The target was an N-acetyltransferase domain-containing protein.

Target sequence: MIRKIKETDYPRLIEIWESAVLNTHDFLKEEDFLYYKKQLPVYFQYVTLVGFEQEGILAGFMGIAEENLEMLFVDNEYRGTGIGKKLIAYATANLHVTKVDVNEQNTQAVGFYKYMGFNIVRRSELDGEGKEYPILHMQL

Starting nanobody (VHH), numbered sequentially along the chain: QLQLVESGGGLVQAGGSMRLSCAASRNIIRFTMGWHRQAPGKQRELVAKIFADITDYADSVKGRFTISRDNTKNTVYLQMNSLKVEDTAVYYCAARRFFNSGAYWGQGTQVTVSS

None of these binders was made or assayed, so all structures and effects on binding are computed predictions.

The first mutant had isoleucine in place of Thr32, in CDR1, and its predicted binding was improved over the starting design. Threonine had only grazed the target's Gln39, and isoleucine made similarly faint contact with the target's Tyr35, so the benefit may have been indirect. Among other shifts, binder Phe99 moved from target His25 and Leu28 to Trp17 and Leu40. This mutant became the working design.

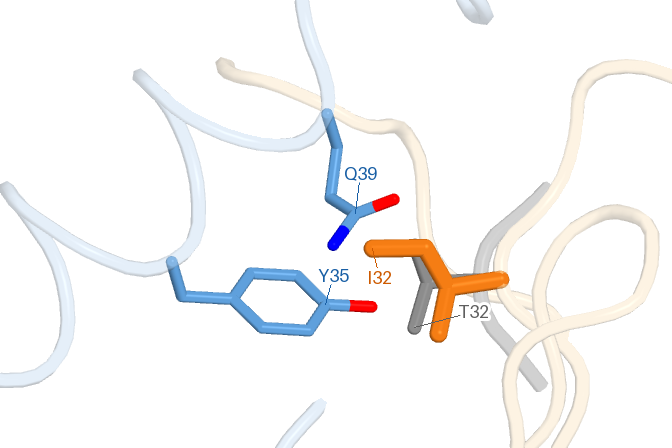
Isoleucine in place of Thr32, with the old side chain in gray, the new one in orange, and target Tyr35 and Gln39 in blue. In every panel, a dashed line is a polar contact in that particular model; the text counts only contacts that most of the models share.

With glutamine in place of Ala94, at the base of CDR3, the next mutant scored below the working design. The longer, polar side chain merely exchanged a marginal contact with target Gly128 for one with Glu129. Binder Arg96 and Arg97 lost their packing against target Gly128 and Asn68, respectively, suggesting that the added bulk disturbed the loop. Alanine was retained.

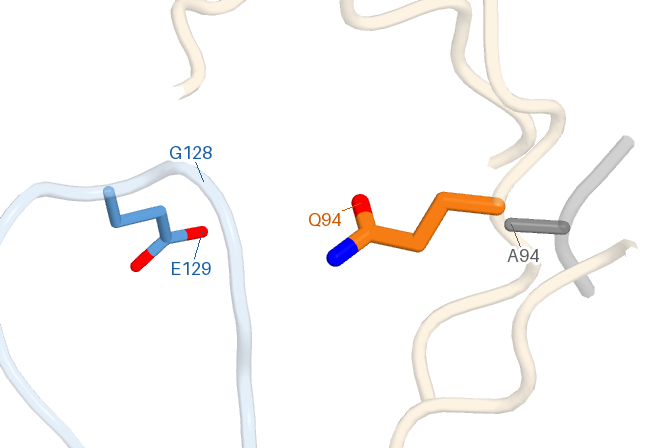
Glutamine in place of Ala94, near target Gly128 and Glu129.

Glutamine in place of Ile29, in CDR1, improved predicted binding. Both side chains lay against Tyr46 on a target helix, while binder His36 and Arg97 lost packing elsewhere, so the contacts did not explain the gain. Glutamine can rest on an aromatic ring while offering its amide to water, which may have suited this spot. The edit was carried forward.

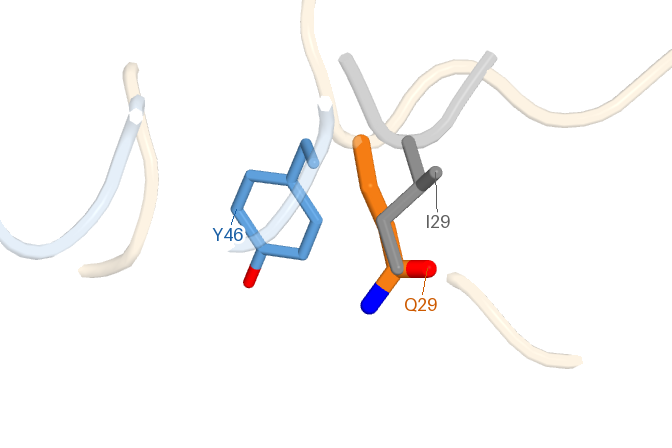
Glutamine in place of Ile29, beside target Tyr46.

A mutant with valine in place of Phe98, in CDR3, scored far below the working design. The phenyl ring had nestled against the target's helical residues Tyr36, Gln39 and Tyr43. With valine, the binder could not be placed reliably on the target, leaving no new contacts to interpret. A short, branched side chain probably could not cover the same surface, and phenylalanine stayed.

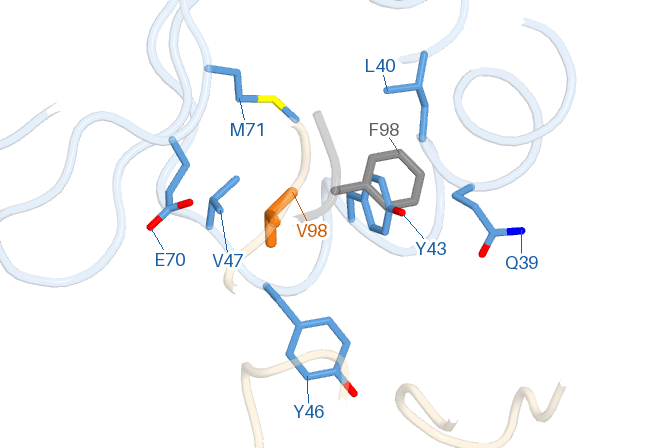
Valine in place of Phe98, with target residues including Gln39, Leu40, Tyr43 and Met71.

Predicted binding was reduced by aspartate in place of Gly102, in CDR3. Glycine had only skimmed the target, whereas aspartate formed a salt bridge with target Arg122 and hydrogen bonds to Ser124 and His137. However, it also brought its negative charge close to the target's Asp101, and binder Phe99 lost its packing on target Phe73. Repulsion, or the loss of glycine's backbone freedom, may have outweighed the new bonds. The edit was dropped.

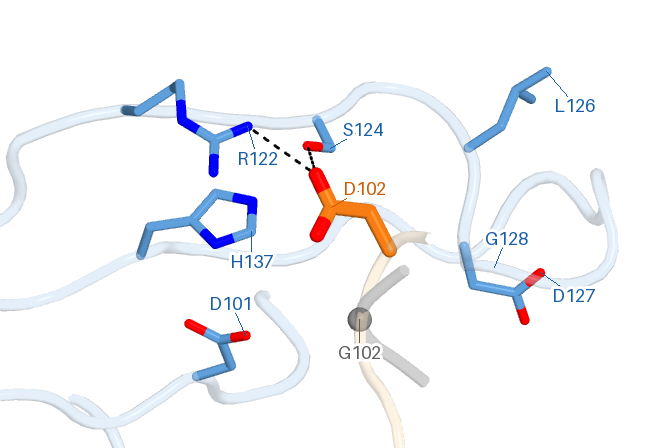
Aspartate in place of Gly102, with target residues including Asp101, Arg122, Ser124 and His137.

Phenylalanine in place of Ser101, also in CDR3, gave a mutant that scored above the working design. Serine had contributed a main-chain hydrogen bond to target Gly128; the ring instead lay against the target's strand residues Asp101, Val102 and Ile135. Next door, binder Asn100 gained hydrogen bonds to target Asp127 and the backbone of Gly128. The binder thus seemed to cover more nonpolar surface while keeping hold of the target loop. This edit joined those at positions 29 and 32.

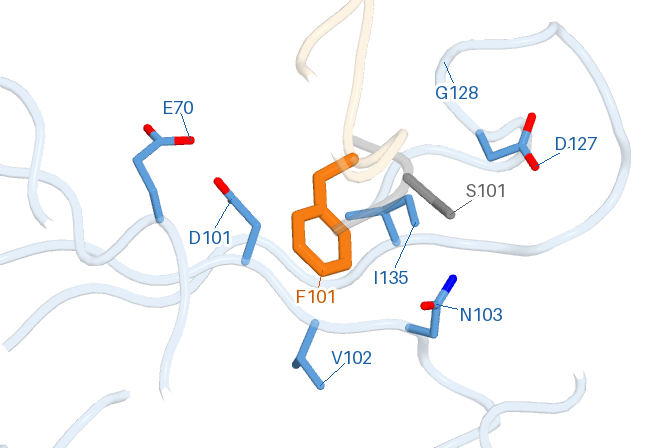
Phenylalanine in place of Ser101, with target residues including Asp101, Val102, Asp127, Gly128 and Ile135.

Next came glycine in place of Ala103, in CDR3, which reduced predicted binding. Alanine had sat against target Gly128, and without the methyl group little of that contact remained. Binder Phe101 also came away from target Asp101 and Val102, perhaps because a more flexible loop held the ring less well. The working design kept alanine.

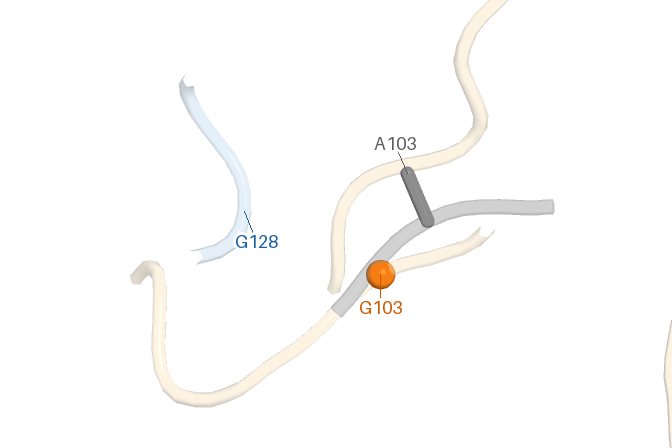
Glycine in place of Ala103, next to target Gly128.

With methionine in place of Arg30, in CDR1, predicted binding was sharply reduced. Methionine preserved the packing against target Tyr46 and Ala65 but, being uncharged, could not replace arginine's salt bridge to Glu66. Binder Asn100 also lost hydrogen bonds to the target loop, and new contacts elsewhere did not compensate. The positive charge appeared to matter here, and arginine remained.

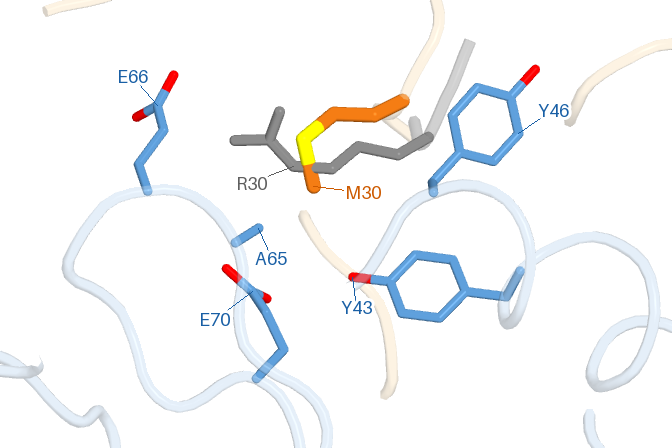
Methionine in place of Arg30, with target residues including Tyr46, Ala65 and Glu66.

The mutant carrying asparagine in place of Phe51, in CDR2, scored far below the working design. Phenylalanine had covered Gln39, Val42 and Tyr43 on the target's helical surface, and no dependable binding arrangement emerged without it. A small polar amide was presumably a poor match for this largely hydrophobic patch. The edit was discarded.

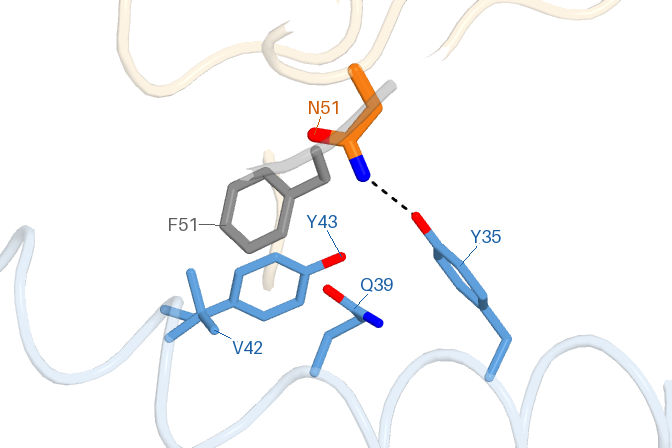
Asparagine in place of Phe51, with target Tyr35, Gln39, Val42 and Tyr43.

Methionine in place of Phe99, in CDR3, greatly reduced predicted binding. The ring had occupied a hydrophobic site formed by target Tyr36, Leu40, Tyr43, Met71 and Phe73. Methionine stayed in touch with Tyr36 but otherwise turned to target Trp17, Val21 and His25, while the adjacent binder residue Asn100 lost hydrogen bonds. Hydrophobicity alone seemed insufficient without the ring's flat, rigid shape, and Phe99 was kept.

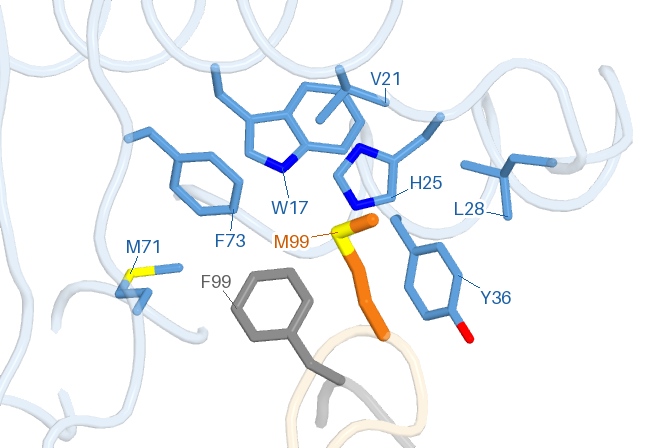
Methionine in place of Phe99, with target residues including Trp17, Val21, His25, Tyr36, Met71 and Phe73.

A mutant with glutamine in place of Gly102 scored below the working design. Glycine had brushed target Gly128, and glutamine added only a glancing contact with Arg122, while binder Phe99 lost its packing on target Tyr36. Since a neutral side chain also fared poorly, charge repulsion could not be the whole story at this position. Glycine's small size or flexibility probably suited the CDR3 loop, and it was left in place.

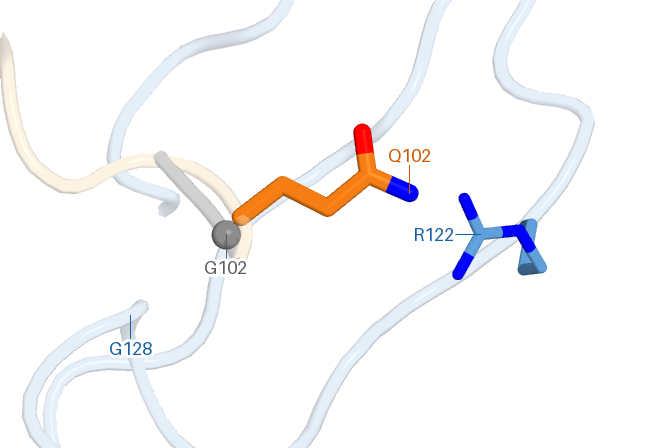
Glutamine in place of Gly102, near target Arg122 and Gly128.

Isoleucine in place of Phe98 caused a large reduction in predicted binding. In the working design, Phe98 lay against target Tyr36, Gln39, Leu40 and Tyr43, and its backbone formed a hydrogen bond to Tyr36. Isoleucine retained only the Tyr43 contact, and binder Ile32 and Phe51 lost packing on the same helical stretch. Although hydrophobic, it apparently lacked the ring's reach, and it was not adopted.

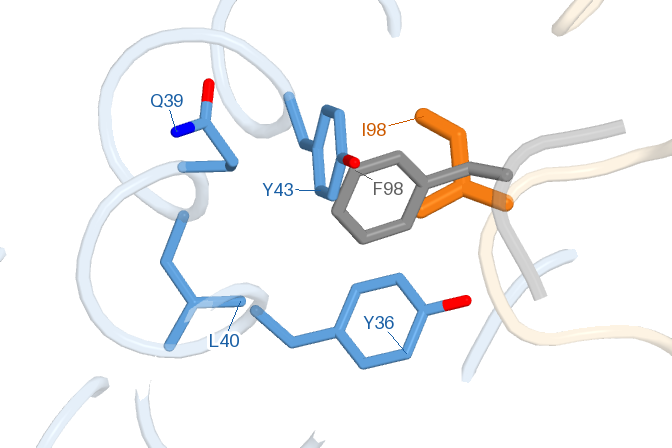
Isoleucine in place of Phe98, with target Tyr36, Gln39, Leu40 and Tyr43.

With proline in place of Phe98, the mutant scored far below the working design. Proline reached only target Tyr43, the backbone hydrogen bond to Tyr36 disappeared, and binder Asn100 lost its bonds to target Asp127 and Glu129. Proline's constrained backbone may have added to the cost, but the missing aromatic ring was the feature it shared with valine and isoleucine. Phe98 again stayed.

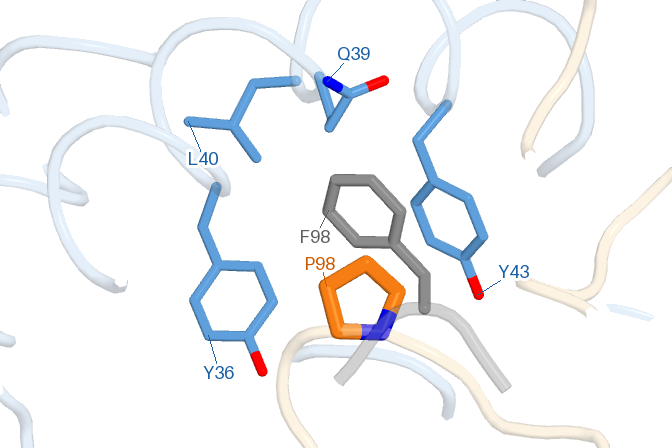
Proline in place of Phe98, with target Tyr36, Gln39, Leu40 and Tyr43.

Serine in place of Arg96, in CDR3, left predicted binding essentially unchanged. Arginine had rested against target Gly128 and formed a salt bridge with Glu129, whereas serine made a hydrogen bond to the Gly128 backbone. Binder Lys49 took over the pairing with Glu129, which may have offset both the missing arginine and the contacts lost elsewhere. With no clear gain, the working design kept Arg96.

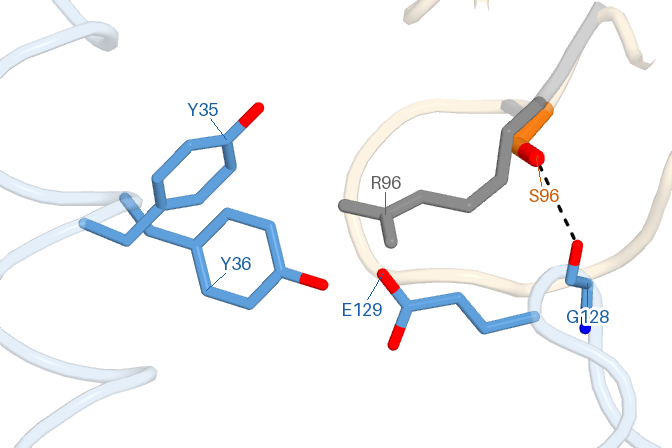
Serine in place of Arg96, with target Tyr35, Tyr36, Gly128 and Glu129.

Methionine in place of Phe51 strongly reduced predicted binding. It still touched target Val42 and Tyr43 but gave up Gln39, and binder Ile32, Phe98 and Asn100 also lost interactions. Taken with the asparagine result, this suggested that the patch favored a broad aromatic face over either a polar group or a flexible nonpolar chain. The edit was not kept.

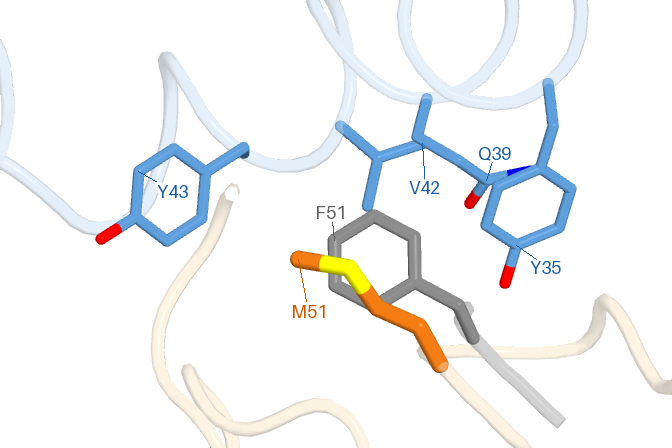
Methionine in place of Phe51, with target Tyr35, Gln39, Val42 and Tyr43.

The best design overall combined glutamine in place of Ile29, isoleucine in place of Thr32 and phenylalanine in place of Ser101. It scored far above the starting nanobody, and its interface was predicted with moderate confidence.

Final sequence: QLQLVESGGGLVQAGGSMRLSCAASRNIQRFIMGWHRQAPGKQRELVAKIFADITDYADSVKGRFTISRDNTKNTVYLQMNSLKVEDTAVYYCAARRFFNFGAYWGQGTQVTVSS

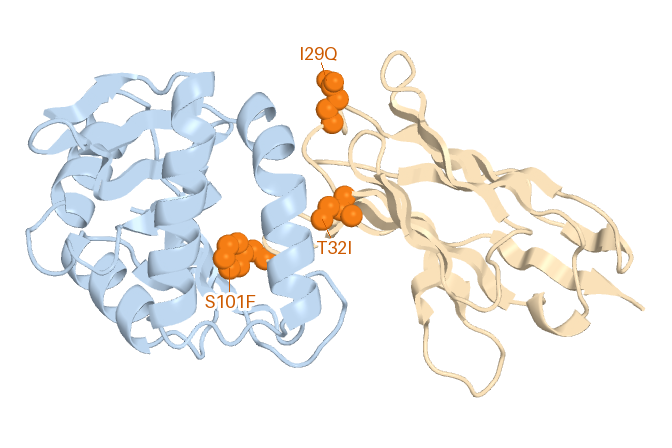
The whole final complex, with the target in pale blue, the binder in pale orange and the side chains that differ from the start as orange spheres.

Against this target, the predictions favored an interface built on aromatic rings: binder Phe51 and Phe98 on the helical surface around target Gln39 and Tyr43, Phe99 reaching toward target Met71 and Phe73, and Phe101 over target Val102 and Ile135. In CDR1 they favored a positive charge at position 30, opposite target Glu66, along with glutamine at 29 and isoleucine at 32, for less evident reasons. The target loop from Asp127 to Glu129 was held by hydrogen bonds from binder Asn100 and packing from Ala103, while binder position 96 accepted either arginine or serine.

The costliest changes in predicted binding, and so the ones to avoid, were non-aromatic replacements at binder positions 51, 98 and 99, even hydrophobic ones, and loss of the charge at 30. The predictions also favored keeping the binder's small residues as they were, with alanine at 94 and 103 and glycine at 102, where extra polar contacts did not make a better design.